Scientist: The target is a rubrerythrin diiron-binding domain-containing protein from a Desulfurococcaceae archaeon.

Target sequence: MDDVSILEEILVCSERFERLVSGFYNALSKMVGDQLLRVIFKWISAESLNHAELMKGLLSFLKLPYAEVDCSFVIGEPWVTINLLMKTLEAGSINTETLKKILSDLRRLESLASEETYGKLLYPAVSGLLREVGGGLRTQKELEAISAVLREVSLEEEYHEKLVNLINELI

Starting minibinder: GDEEVREAAAEMTIDQLERGVYWSAIRVYGYRILLREVEDEMRESGSTPELEEKKRKYIAQIEKYKRLVSIYSDFLEAKKAAAQ

Folding the sequences together gives this model.
């Protein structure tokens, strides 16, 4: 795979992953009775949607196609986890025991996403790829701004992990 | 587990298997970096229960992705041979 294709796949799959996560938290917020939990889940959902829209905007800004990609390989285990979580919600209303299991799986998903997708593996690779191939696409200042924005996304995902941990301790 | 992965791999195209090998190998290298960072911290600042848990997790992830590289590579070689 060439460097431009790798960059495209990471951005496309990050967008799709964030959109799935946003949809899951939005659906979950509608199924819990506790008002504080509804507020927190809606807030995480909104932030994940912002991240998805950001990735979509970066693809457009860099003039990269929204290619068809098998994101299970690119995103890895978090991709499998979010899809299994979506199936769990198809059962309808959730009781306390199901909610605790969902929160445990969410904690794992957020931890892996923070480490793999945002903090340590994929987004540092995007920064490197932008330096190698991005010069044909945009100016160096613009590429540095994109790298800085992705670092901020990484930090926000660490915060989501902490929020899920807090919720899990409260219930 | 591994049997579910083998069943899925049997249905994959050559392109899908090549991508599986590529991205699994990336994970092996990435988790090795994370493991080294934890081991360096343990050496410099002493071990804690949190660091030991991270170490166990990263070792488990390395083993998992090494198995995936092996599985996808075996199916890739077999599928390429059958296509000739």
């Amino acid at each position: 795979m060439d460097d431009v294709s790798i960059l495209e796949e990471i951005l496309v799959c990050s967008e799709r992953f964030e959109r799935l996560v946003s949809g899951f938290y939005n659906a979950l917020s509608k199924m819990v009775g506790d008002q504080l939990l509804r507020v927190i889940f809606k807030w995480i959902s909104a932030e994940s949607l912002n991240h998805a829209e950001l990735m979509k905007g970066l693809l457009s800004f860099l003039k990269l196609p929204y290619a068809e990609v098998d994101c299970s390989f690119v995103i890895g285990e978090p991709w499998v986890t979010i899809n299994l979580l979506m199936k769990t919600l198809e059962a309808g209303s959730i009781n306390t025991e199901t909610l605790k299991k969902i929160l445990s799986d969410l904690r794992r998903l957020e931890s892996l996403a923070s480490e793999e997708t945002y903090g340590k593996l994929l987004y540092p690779a995007v920064s490197g790829l932008l330096r190698e191939v991005g010069g044909g696409l945009r100016t160096q200042k613009e590429l540095e701004a994109i790298s800085a924005v992705l670092r901020e996304v990484s930090l926000e995902e660490e915060y989501h992990e902490k929020l899920v941990n807090l919720i899990n301790e409260l219930i | 587990g591994d049997e579910e992965v083998r069943e899925a791999a049997a249905e994959m195209t050559i392109d899908q298997l090549e991508r599986g090998v590529y991205w699994s190998a990336i994970r092996v290298y990435g988790y090795r970096i994370l493991l080294r960072e934890v081991e360096d911290e343990m050496r410099e600042s002493g071990s804690t229960p949190e660091l030991e848990e991270k170490k166990r997790k990263y070792i488990a992830q390395i083993e998992k992705y090494k198995r995936l590289v092996s599985i996808y590579s075996d199916f890739l070689e077999a599928k390429k041979a059958a296509a000739q």

All structures and binding effects discussed here are predicted rather than measured.

What does Gln61His, in the binder's third helix, do?

Colleague: The modelled interaction is essentially unchanged, so the starting design remains the incumbent. Glutamine only grazes target Leu112 and Glu116, and histidine grazes just Leu112, so little seems to be at stake.

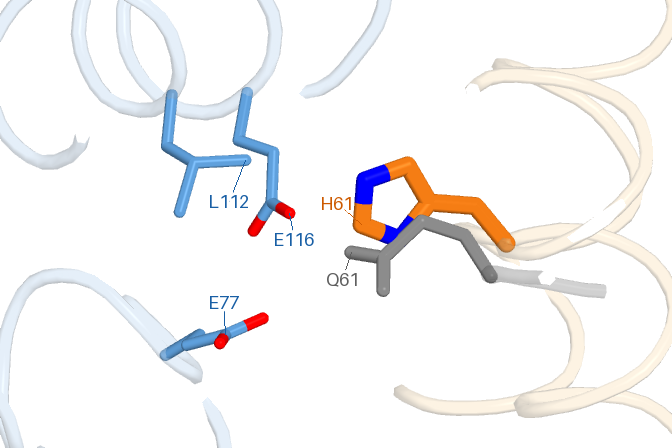
Gln61His near target Glu77, Leu112 and Glu116, with the old side chain gray, the new one orange and target residues blue. These views use one predicted model apiece and draw its polar contacts as dashes; the discussion ignores those that don't recur across predictions.

Scientist: And Ser24Asn, in the second helix?

Colleague: The modelled interaction gets stronger, and the replacement is kept. Serine has no consistent contact, whereas asparagine brushes target Phe73. Binder Gln61 and Tyr65 also gain hydrogen bonds to target Glu116, so the benefit may be indirect.

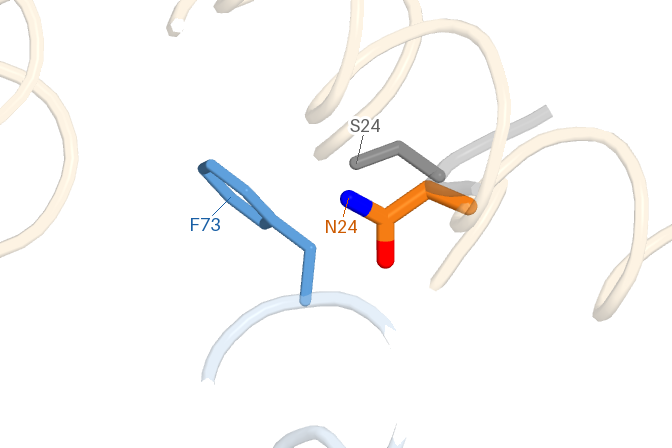
Ser24Asn beside target Phe73.

Scientist: What about Tyr22Phe + Lys57His, one in each of those helices?

Colleague: Together they strengthen the modelled interaction, and both carry forward. Tyrosine rests against target Ile6; the less polar phenylalanine covers Met1 too. Histidine trades lysine's salt bridge with target Glu115 for a hydrogen bond and packing, and binder Tyr31 gains the same contacts with that glutamate. Neither replacement can be credited separately.

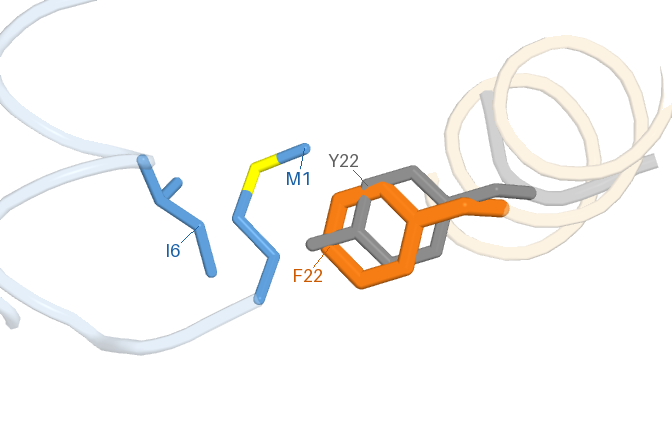
Tyr22Phe with target Met1 and Ile6.

Scientist: Suppose that histidine changes again, with His57Gly?

Colleague: The modelled interaction gets weaker, so histidine stays. Glycine has no side chain to meet target Glu115, and binder Tyr31 loses its hold there too. A new hydrogen bond from binder Tyr58 to that glutamate apparently cannot compensate.

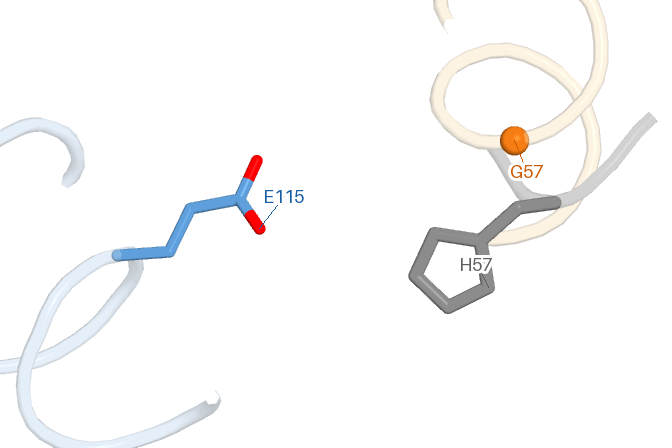
His57Gly beside target Glu115.

Scientist: How does Ile26Phe + Leu34Ile, along the second helix, fare?

Colleague: It gives a stronger modelled interaction and becomes the incumbent. Ile26 has no regular partner, but the larger phenylalanine reaches target Leu122 and Ala125. Position 34 keeps its packing against target Lys120 while losing Leu121. The new hydrophobic contact plausibly outweighs that loss, though the trial doesn't isolate it.

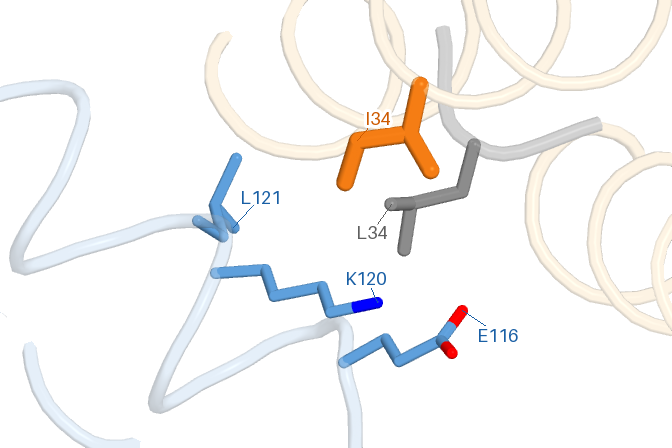
Leu34Ile near target Glu116, Lys120 and Leu121.

Scientist: And Arg19Lys + Gly20Ala, earlier in that helix?

Colleague: That pair weakens the modelled interaction and is dropped. Arginine forms a salt bridge with target Glu9, hydrogen-bonds to the Asp70 backbone and lies against Phe73. Lysine keeps only the salt bridge. Alanine meets target Phe73 more fully than glycine does, which suggests the cost lies in losing arginine's flat, hydrogen-bonding head.

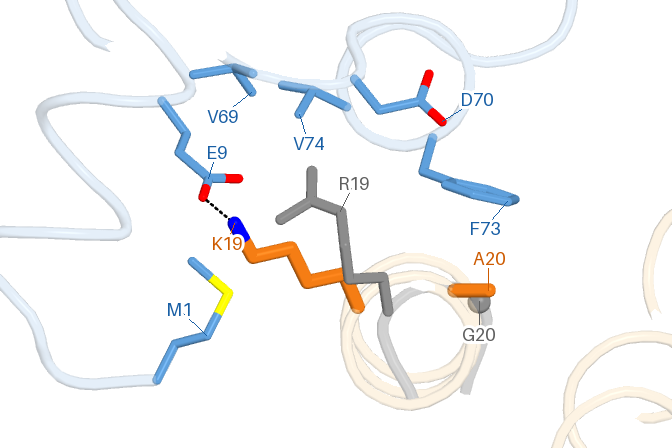
Arg19Lys + Gly20Ala near target Glu9, Asp70 and Phe73.

Scientist: What comes of Gln16Val + Asn24Phe, also in the second helix?

Colleague: The modelled interaction holds about level, and the incumbent stands. Both positions go from skimming target Phe73 to packing against it. The contacts don't explain why this added hydrophobic packing brings no gain.

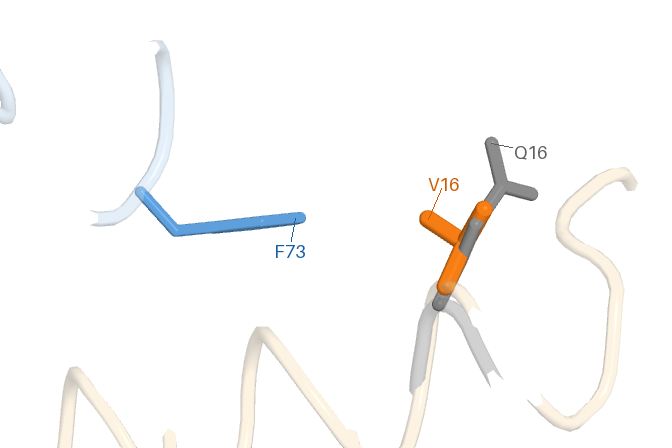
Gln16Val beside target Phe73.

Scientist: What about Trp23Met + Tyr65Phe, in the second and third helices?

Colleague: The modelled interaction becomes much weaker, so neither is kept. Tryptophan spans target Glu9, Ile10, Phe73 and Val74; methionine reaches only the latter two. Binder Arg19 also loses its bond to the target backbone. Position 65 merely goes from no lasting contact to grazing target Glu116, so losing the broad tryptophan ring is the likelier cause.

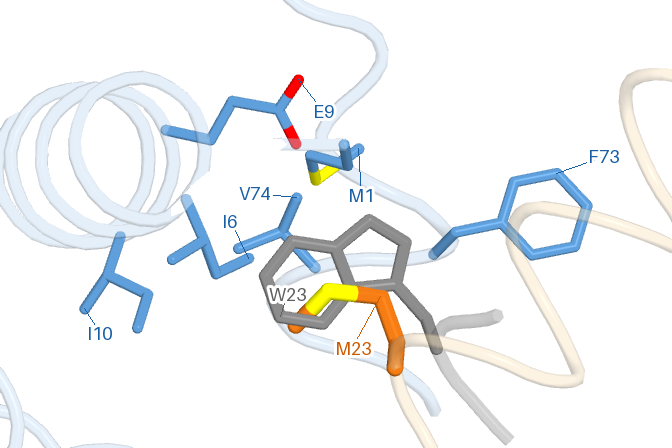
Trp23Met among target Glu9, Ile10, Phe73 and Val74.

Scientist: And Ile34Val + Gln61Met?

Colleague: A stronger modelled interaction makes this the incumbent. Valine, though smaller, still sits against target Lys120. Gln61 now only brushes target Glu115, while methionine lightly touches Leu112, Glu115 and Glu116. Binder Tyr65 also gains packing against target Glu116. A closer local fit is possible, but these modest changes don't settle the cause.

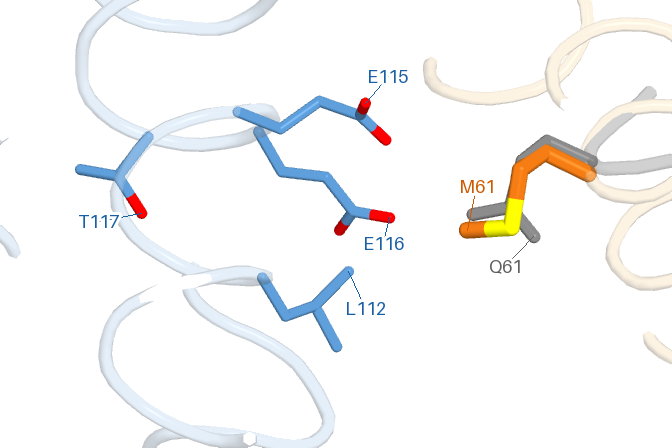
Gln61Met near target Leu112, Glu115 and Glu116.

Scientist: What does Arg27Gln + Tyr58Trp do, across the same two helices?

Colleague: It weakens the modelled interaction sharply and is discarded. Arg27 hydrogen-bonds to the target backbone at Phe73, Val74 and Ile75, forms a salt bridge with Glu116 and leans on Leu121. Shorter, neutral glutamine just skims target Glu116 and Lys120, and binder Tyr31 loses its hydrogen bonds to target Glu115 and Glu116. Either ring at position 58 makes only glancing contact, which points to the arginine as the main loss.

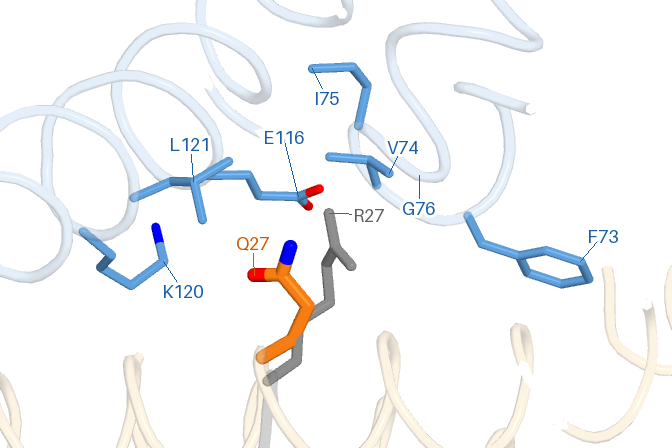
Arg27Gln with target Phe73, Val74, Ile75 and Glu116.

Scientist: How about Arg19Asn + Phe22Pro?

Colleague: The modelled interaction is far weaker, leaving the incumbent in place. Asparagine still meets target Phe73 but gives up Glu9 and Asp70. Proline loses phenylalanine's packing against target Met1 and Ile6, and may also distort the helix because it lacks a backbone amide hydrogen.

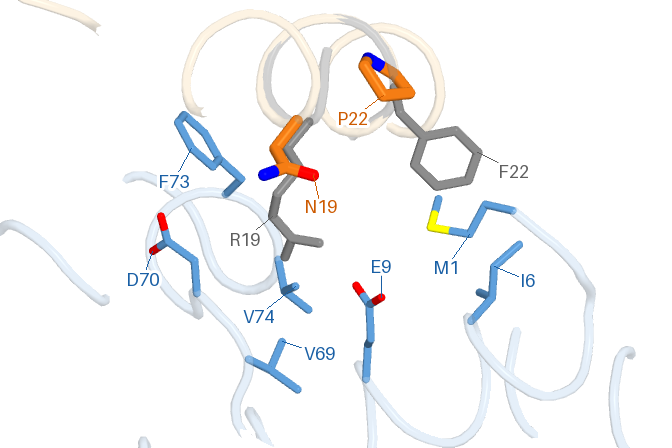
Arg19Asn + Phe22Pro near target Met1, Ile6, Glu9 and Phe73.

Scientist: And Arg19Glu + Phe26Lys?

Colleague: Here too the modelled interaction gets much weaker, and both are dropped. Glutamate retains contact with target Phe73 but loses arginine's polar bonds and puts a negative charge near Glu9, probably repelling it. Lysine abandons the hydrophobic patch at target Leu122 and Ala125.

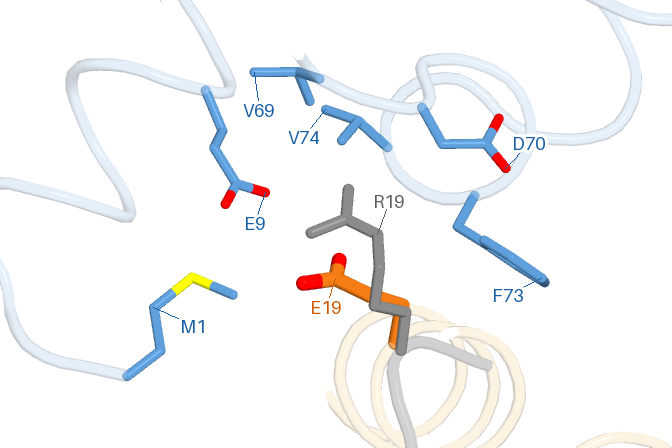
Arg19Glu near target Glu9, Asp70 and Phe73.

Scientist: What happens with Arg19Asp + Asn24Met?

Colleague: The modelled interaction weakens, so the incumbent stays. Aspartate lies against target Phe73 without arginine's bonds to Glu9 and Asp70, the probable cost. Methionine, like asparagine, only brushes target Phe73.

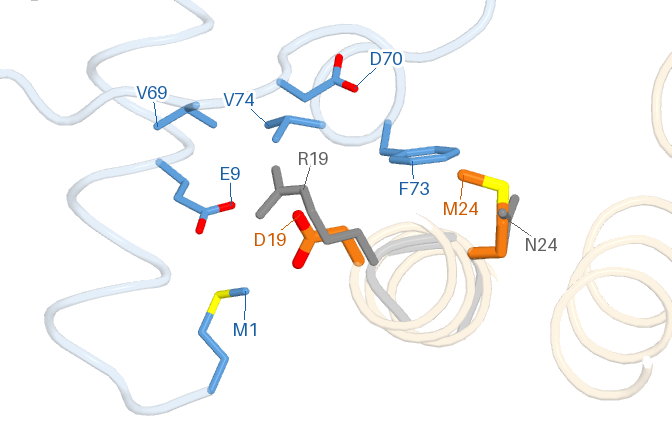
Arg19Asp + Asn24Met with target Glu9, Asp70 and Phe73.

Scientist: And Phe22Met + Phe26Met?

Colleague: They make the modelled interaction weaker and are not kept. Met22 holds target Met1 but loses Ile6. Met26 leaves target Leu122 and Ala125 and just grazes Ile6. Hydrophobicity alone seems insufficient; rigid rings may cover these patches better than flexible chains.

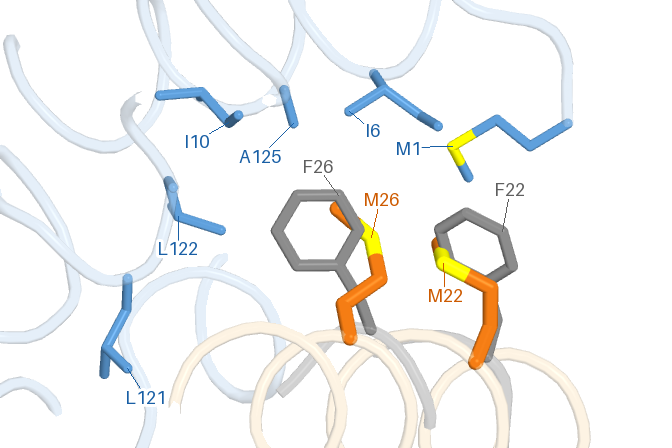
Phe22Met + Phe26Met among target Met1, Ile6, Leu122 and Ala125.

Scientist: What about Phe22Arg + Arg27Glu?

Colleague: A far weaker modelled interaction rules the pair out. Arg22 keeps target Met1 but not Ile6. Glu27 loses all of arginine's contacts and only skims target Leu122, and binder Lys64 loses its salt bridge with target Glu77. A carboxylate cannot donate hydrogen bonds to backbone carbonyls or pair with another negative charge, which probably explains much of the drop.

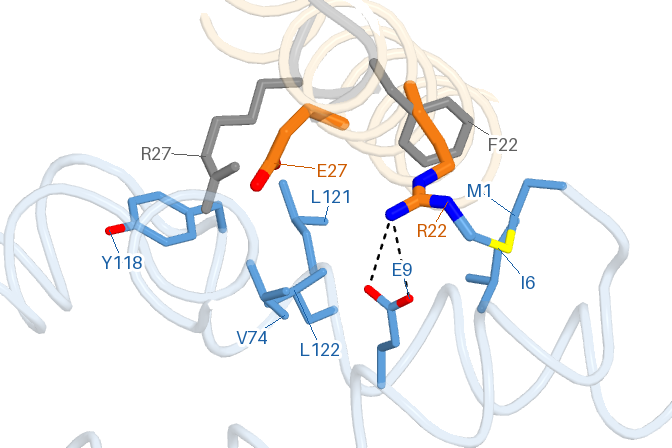
Phe22Arg + Arg27Glu near target Met1, Ile6, Val74 and Leu122.

Scientist: How does Tyr58His fare?

Colleague: The modelled interaction gets weaker, and tyrosine stays. Tyrosine lightly touches target Glu115 and Lys120, whereas histidine hydrogen-bonds to Lys120. However, binder Phe26 shifts from target Leu122 to Ile6 and Leu121, and binder Tyr31 loses its packing against Leu121. That rearrangement may cost more than the new bond provides.

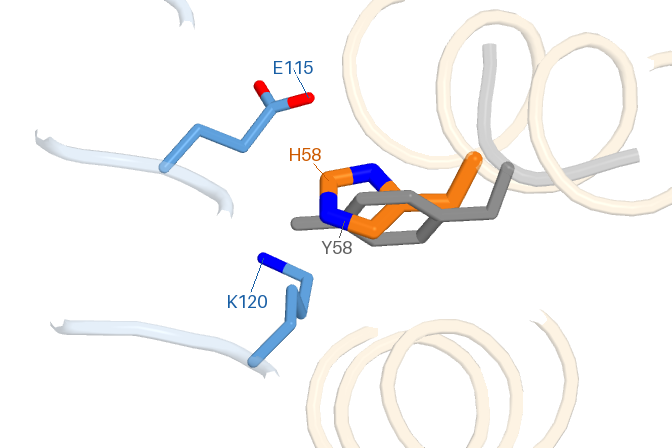
Tyr58His beside target Glu115 and Lys120.

Scientist: Which design is best overall?

Colleague: The incumbent carrying Tyr22Phe + Ser24Asn + Ile26Phe + Leu34Val + Lys57His + Gln61Met. Its modelled interaction is much stronger than the starting design's, and its interface is predicted with confidence.

Final sequence: GDEEVREAAAEMTIDQLERGVFWNAFRVYGYRIVLREVEDEMRESGSTPELEEKKRHYIAMIEKYKRLVSIYSDFLEAKKAAAQ

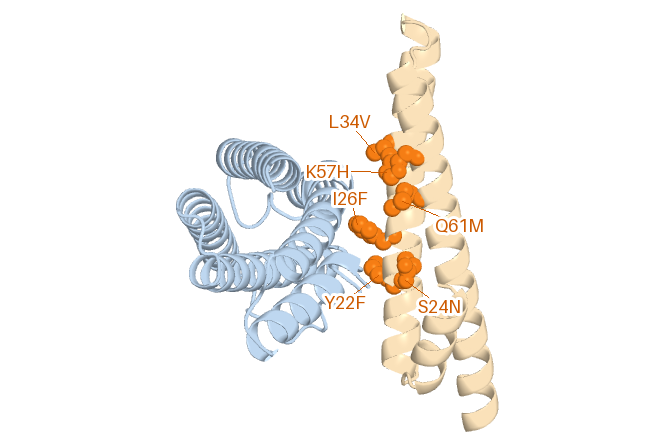
The final complex, with the target pale blue, the binder pale orange and side chains that differ from the start as orange spheres.

Scientist: So what does this target want from a binder?

Colleague: The predictions favor a second helix combining arginines with aromatic rings, although that evidence comes from paired replacements. Binder Arg19 and Arg27 pair with target Glu9 and Glu116, respectively, while gripping the backbone of the loop around Phe73. Binder Trp23 spans that loop and the helix bearing target Ile10. Phenylalanines at binder positions 22 and 26 cover the target's hydrophobic patches, one at Met1 and Ile6, the other at Leu122 and Ala125.

Around target Glu115 and Glu116, the favored design uses rings that both pack and donate hydrogen bonds: binder Tyr31, His57 and Tyr65. Single replacements support asparagine over serine at 24, histidine over glycine at 57 and tyrosine over histidine at 58.

The predictions argue against shortening either arginine or reversing its charge, exchanging the second helix's contact rings for flexible or charged chains, and putting proline in that helix. Extra packing against target Phe73 or an added hydrogen bond does not by itself ensure a stronger modelled interaction.